Mutations in a minibinder against an ImmA/IrrE family metallo-endopeptidase

A histidine on a strand, with an acidic loop to one side and leucines to the other, is the landmark of this site on an ImmA/IrrE family metallo-endopeptidase from Bacilli. The binder has 64 residues, forming two helices and a tail. All structures and outcomes described here come from computation, and none has been measured.

Target sequence: MFDGYIRKISSELNVKIAYLDLTEDDAHYLPTLDIIVVNQNLSEFEQQKAIVHELAHAALHKNEHKLYMVTSRMHRRMENEANNCLIEQLVYHYKEYTEPENANWLDFMERYDVEPEHEFIVKEVMTSAYYGSEQFISFVD

Starting binder: SLRARIRQAIADFIAFQARVIEENRRRGAPLGEQAFAERQIRRHLRVLRALDNAPEIDLRGASN

Each mutant is made from, and compared with, the parent sequence, meaning the best design up to that point. Mutations are always in the binder.

1. R27S replaces a helix 1 arginine that has no persistent contact with the target. The mutation is predicted to be neutral. Serine makes no contact either, so the lost length and charge probably matter little to the interface.

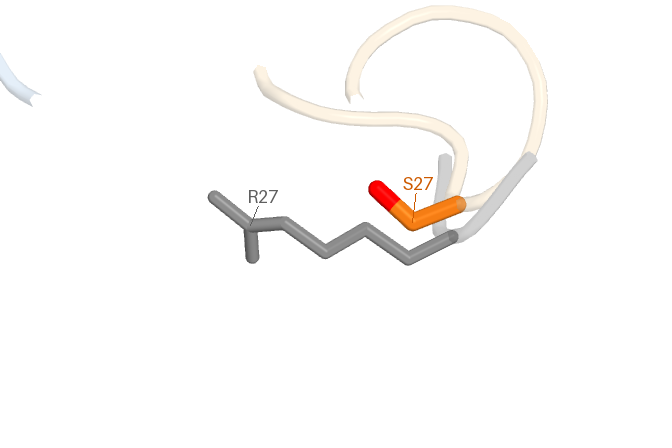
R27S, with no target residue near enough to draw; in close-ups the old side chain is gray, the new one orange and target residues blue. Only one of the repeated predictions is pictured each time, with dashes for its possible hydrogen bonds; a bond that most other predictions lack is treated as absent in the text.

2. F16D puts an acid in place of a helix 1 phenylalanine that rests against target K66, M69 and V70. Predicted binding is reduced. Aspartate holds none of these contacts, and binder F36 also loses target M69. A short, charged side chain is probably a poor cover for this largely nonpolar surface, even with a lysine nearby.

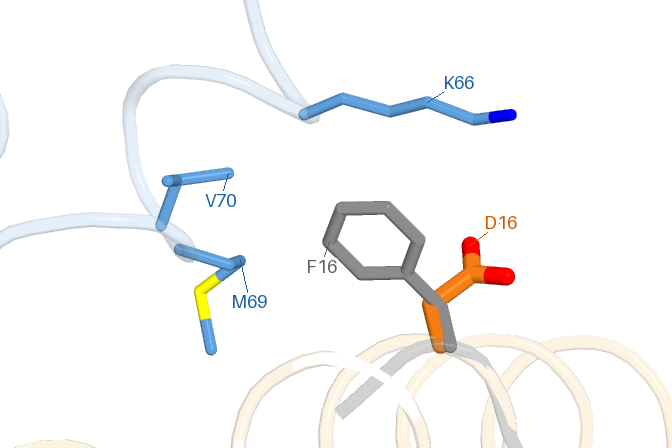
F16D with target K66, M69 and V70.

3. F13T+R46W changes a helix 1 phenylalanine lying on target P31 and H65, and a helix 2 arginine that forms salt bridges with target E24 and D25. Together they leave predicted binding unchanged. T13 touches target M69 and W46 lies against target E24, while binder R43 picks up a salt bridge to D25. That replacement pairing may offset the ones lost.

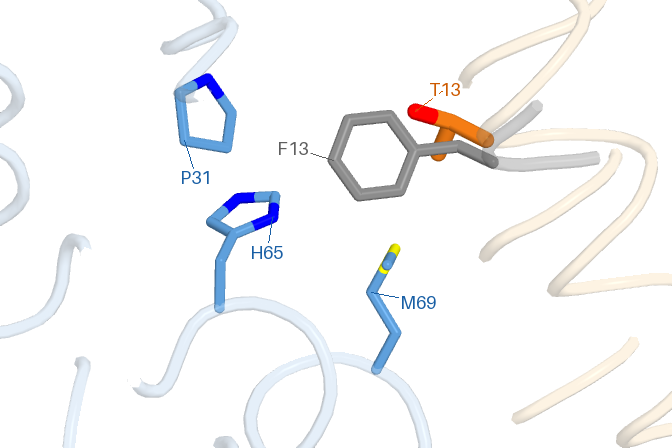
F13T with target P31, H65 and M69.

4. R5L alters a helix 1 arginine in contact with target L33. It is predicted to be neutral. Leucine meets the same residue, suggesting that it can stand in for the nonpolar stem of arginine.

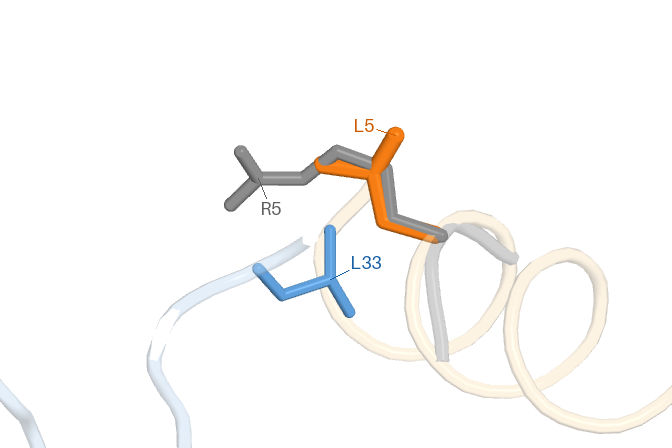
R5L with target L33.

5. L51K+L59R introduces positive charges at a helix 2 leucine that grazes target L20 and a tail leucine that sits on target K16 and A18. The pair is predicted to be strongly deleterious. The mutant has no reliably modelled placement, so its contacts cannot be read. Charge may be unwelcome beside the target's leucine or its lysine, but neither mutation is tested alone.

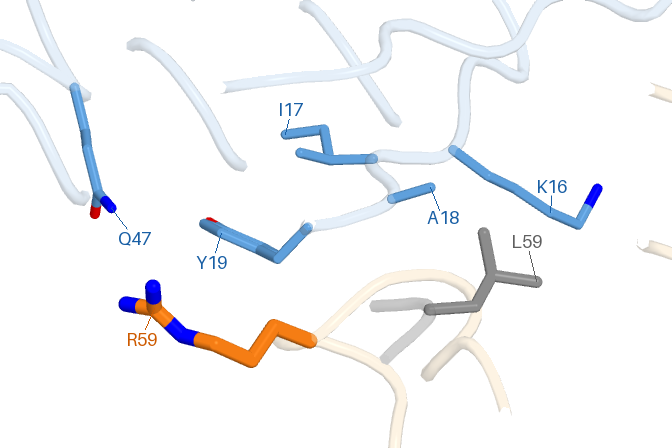
L59R, laid onto the parent's pose, with target K16, I17, A18, Y19 and Q47.

6. Q17G+A50R removes a helix 1 glutamine that hydrogen-bonds to the backbone of target M69 and enlarges a helix 2 alanine that rests on target L22. Predicted binding is reduced. G17 only brushes M69, while R50 spreads over target D21, L22 and T23 and hydrogen-bonds to T23. Binder F13, E33 and D58 each lose packing, hinting at a shifted fit, although this mutant alone cannot assign the cause.

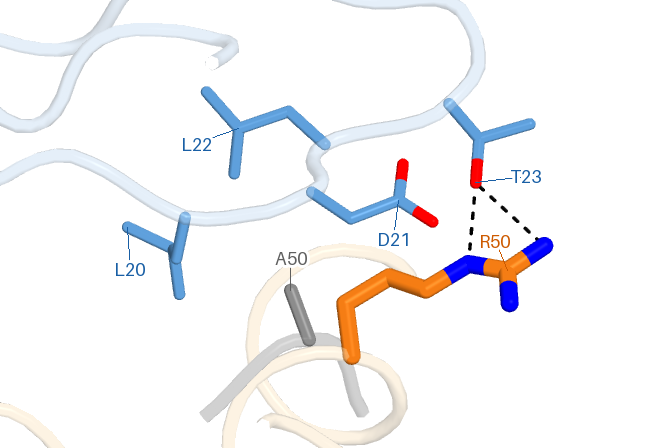
A50R with target L20, D21, L22 and T23.

7. Q17G+Q40L removes the same glutamine, with its bond to the target M69 backbone, and replaces a helix 2 glutamine that lies against M69. The combination is predicted to be beneficial and becomes the parent sequence. L40 contacts target Y68 and M69, G17 hardly reaches M69, and binder I6 moves from target L33 and I35 to L30 and V37. Leucine may suit this nonpolar patch, or glycine may let the binder settle differently; the pair does not separate these possibilities.

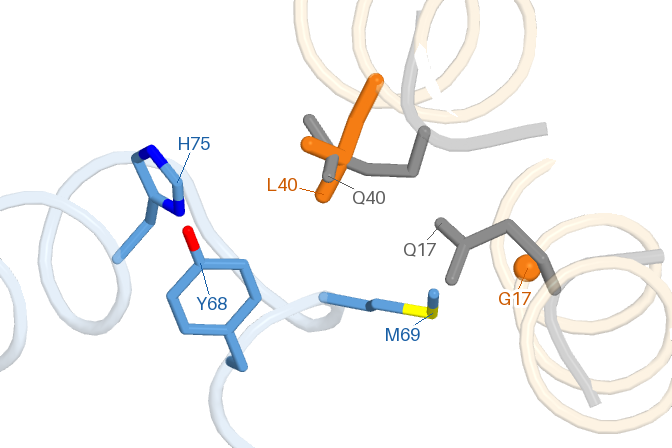
Q40L and Q17G with target Y68, M69 and H75.

8. A54K+R60N changes two tail residues, an alanine on target L20 and an arginine on target Y19. Predicted binding is sharply reduced. K54 merely skims target D21, and N60 makes a backbone-to-backbone hydrogen bond with target I17. Lost packing on L20 and Y19 may outweigh that bond, but the damage cannot be assigned to either mutation.

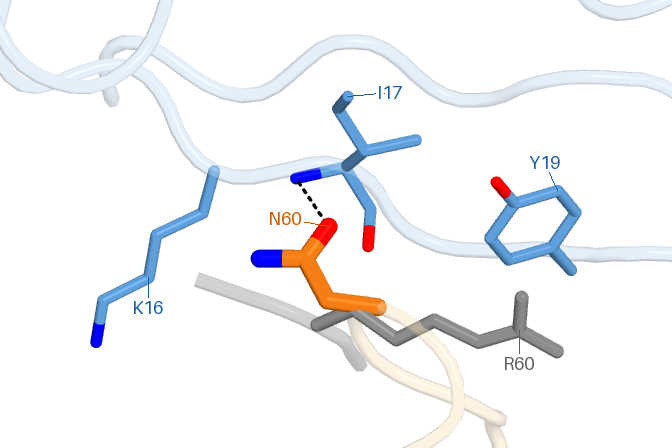
R60N with target K16, I17 and Y19.

9. L40Q restores the original glutamine where leucine contacts target Y68 and M69. The reversion is predicted to be neutral, and the parent keeps L40. Glutamine retains M69 but not Y68. Leucine thus appears dispensable, which points to Q17G as the likelier source of the gain in mutant 7, despite the hydrogen bond it removes.

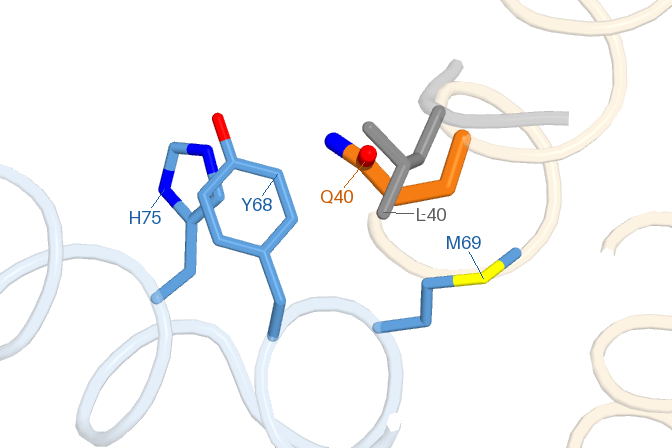
L40Q with target Y68, M69 and H75.

10. A50R, now on its own, replaces the alanine resting on target L22. It is predicted to be strongly deleterious. R50 reaches target T23 and forms a salt bridge with D21, but gives up L22. Binder R46 and V47 lose target D25, and binder A54 loses target L20. The long side chain probably disturbs the fit along this loop by more than a new charge pair repays, and may also account for mutant 6.

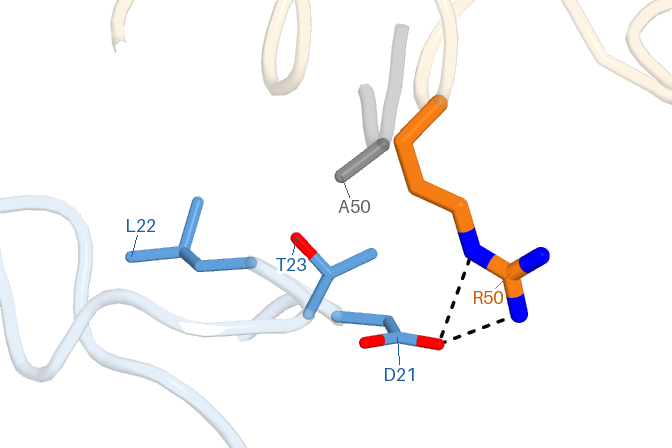
A50R with target D21, L22 and T23.

11. I14S changes a helix 1 isoleucine with no lasting target contact. Predicted binding is improved, and this mutant becomes the parent sequence. Serine does not touch the target either, but on helix 2, L40 gains target H75, R43 hydrogen-bonds to the backbone of target A27, and H44 hydrogen-bonds to target H28. On helix 1, I6 and F13 lose contacts. The effect seems indirect, perhaps a change in how the helices sit that favors helix 2.

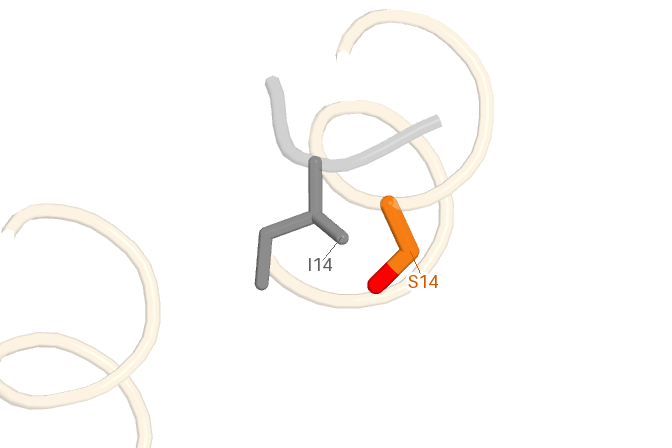
I14S, with the old binder laid onto the new pose and no target residue near enough to draw.

12. A54M lengthens a tail alanine that now only grazes target L20. The predicted effect is neutral. Methionine does pack against L20, so there appears to be room for a flexible nonpolar side chain, though little reward for adding one.

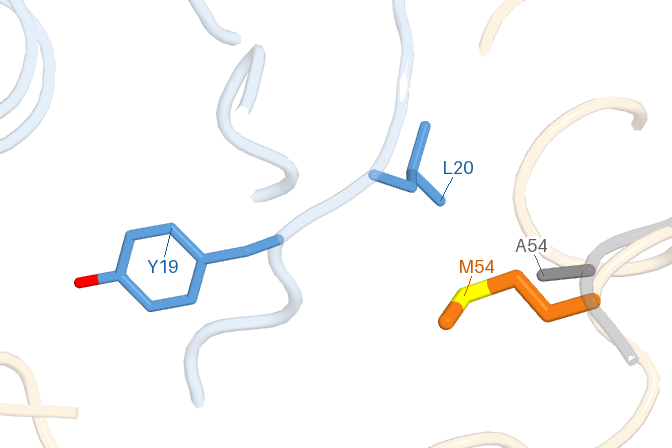
A54M with target Y19 and L20.

13. D58E extends a tail aspartate in faint contact with target I17, A18 and Y19. Predicted binding is unchanged. Glutamate stays loosely near I17 and A18, and binder A62 gains target S11. Neither acid seems engaged enough for its length to matter.

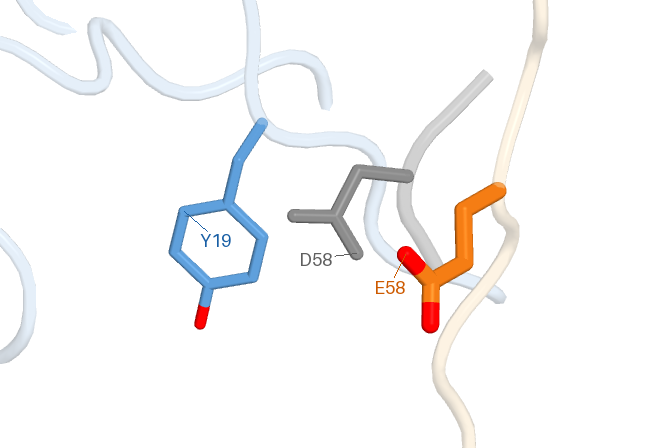
D58E with target Y19.

14. H44A+A50R trims a helix 2 histidine that hydrogen-bonds to target H28 and lies against H28 and L30, and replaces the alanine now lightly touching target L20, D21 and L22. This pair is predicted to be deleterious. A44 scarcely reaches target H28 and M69, while R50 hydrogen-bonds to target T23 and the D21 backbone. Binder R43, R46 and L51 all lose packing. Because A50R is unfavorable alone in an earlier parent, the cost of removing H44 remains uncertain.

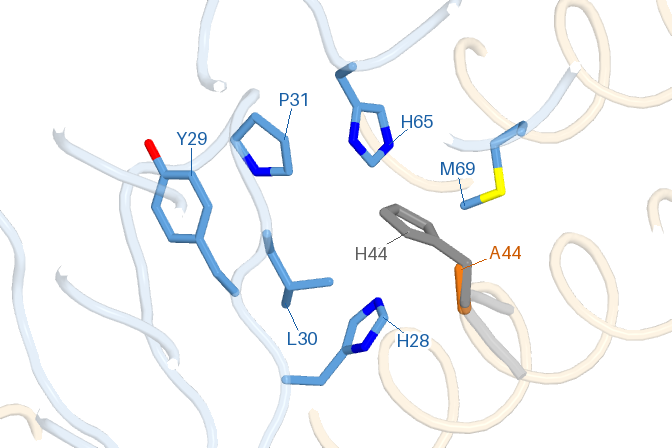
H44A with target H28, Y29, L30, P31, H65 and M69.

15. R5F+I6W places aromatic rings near the start of helix 1, where R5 packs against target L33 and hydrogen-bonds to its backbone, and I6 just brushes it. Predicted binding is greatly reduced. F5 keeps the packing without the bond, W6 contacts target L33 and I35, and binder L51 loses I35. Tryptophan may be displacing L51 from the strand. Position 5 accepts leucine in an earlier parent, but neither ring is tested alone.

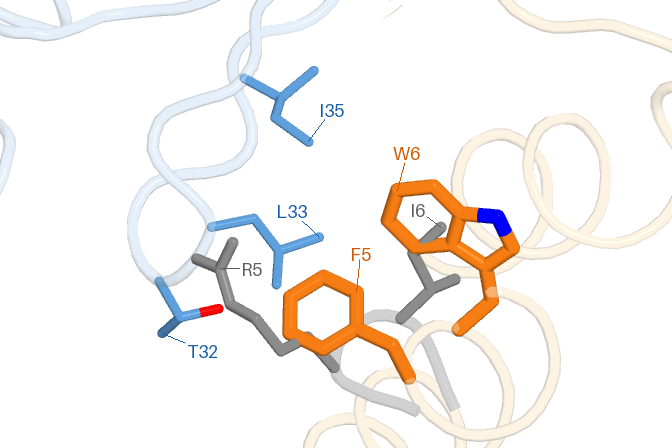
R5F and I6W with target T32, L33 and I35.

16. D58Y swaps the tail aspartate, loosely near target I17, A18 and Y19, for an aromatic residue. The mutation is predicted to be neutral. Tyrosine only skims I17 and A18. Together with D58E, this suggests that the side chain here contributes little.

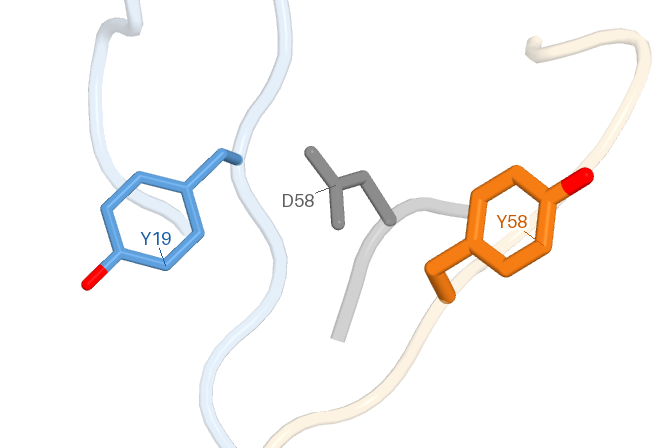
D58Y with target Y19.

17. F13Y+N64H changes a helix 1 phenylalanine that no longer holds a target contact and the terminal asparagine, which rests on target R7. Predicted binding stays where it was. Y13 is also out of contact, and H64 only brushes R7. Both positions are probably peripheral in this pose.

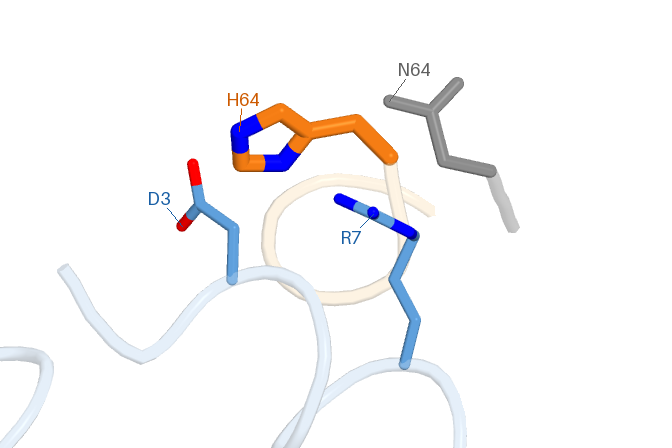
N64H with target D3 and R7.

18. R43K+A62M changes a tail alanine on target K16 and a helix 2 arginine that forms a salt bridge with target D25, hydrogen-bonds to the A27 backbone and lies against H28. The pair is predicted to be neutral. K43 packs on D25 and H28 without those polar bonds, and M62 lightly touches target R7. Keeping a long, positive side chain beside the acidic loop may be enough.

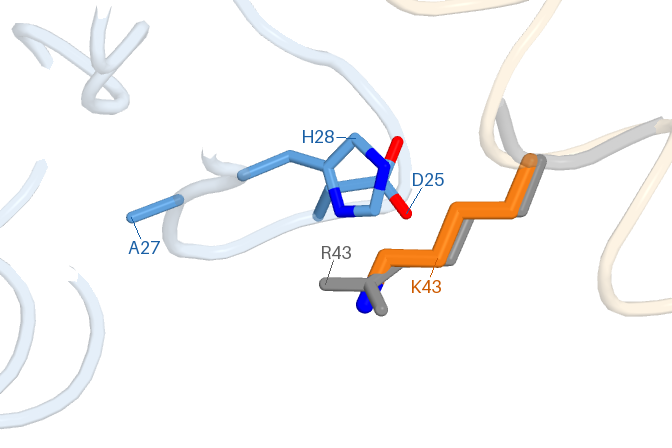
R43K with target D25, A27 and H28.

The best design overall is mutant 11, which carries I14S+Q17G+Q40L. Its predicted binding is greatly improved over the starting binder, and its interface is modelled with confidence.

Final binder: SLRARIRQAIADFSAFGARVIEENRRRGAPLGEQAFAERLIRRHLRVLRALDNAPEIDLRGASN

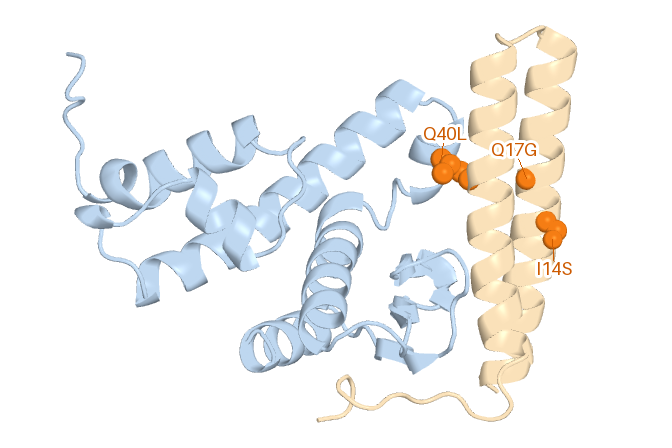
The final complex, with the target pale blue, the binder pale orange and side chains that differ from the start as orange spheres.

The predictions favor an interface carried mainly by helix 2. Binder R43 and H44 meet target H28, while R43 and R46 pair with the acidic loop at target E24 and D25. Positive side chains suit this edge, though neither arginine appears indispensable. Nonpolar V47, L48 and L51 cover the strand surface formed by target L20, L30, I35 and V37. At the other end, binder F36 and L40 rest on target H75, and binder E33 hydrogen-bonds to target S72. Of these positions, 36, 47, 48 and 33 are supported by modelled contacts alone, and position 40 also accepts glutamine.

On helix 1, the predictions favor phenylalanine over aspartate at 16, beside target K66, and small residues at 14 and probably 17, whose benefit seems indirect. Position 50 is best left as alanine, since every mutant with arginine there has reduced predicted binding despite new polar contacts. The combinations to avoid are positive charges at 51 and 59, aromatic rings at 5 and 6, and A54K+R60N, with the individual culprits unresolved. Binder positions 13, 27, 58 and 64 appear tolerant of the substitutions tried.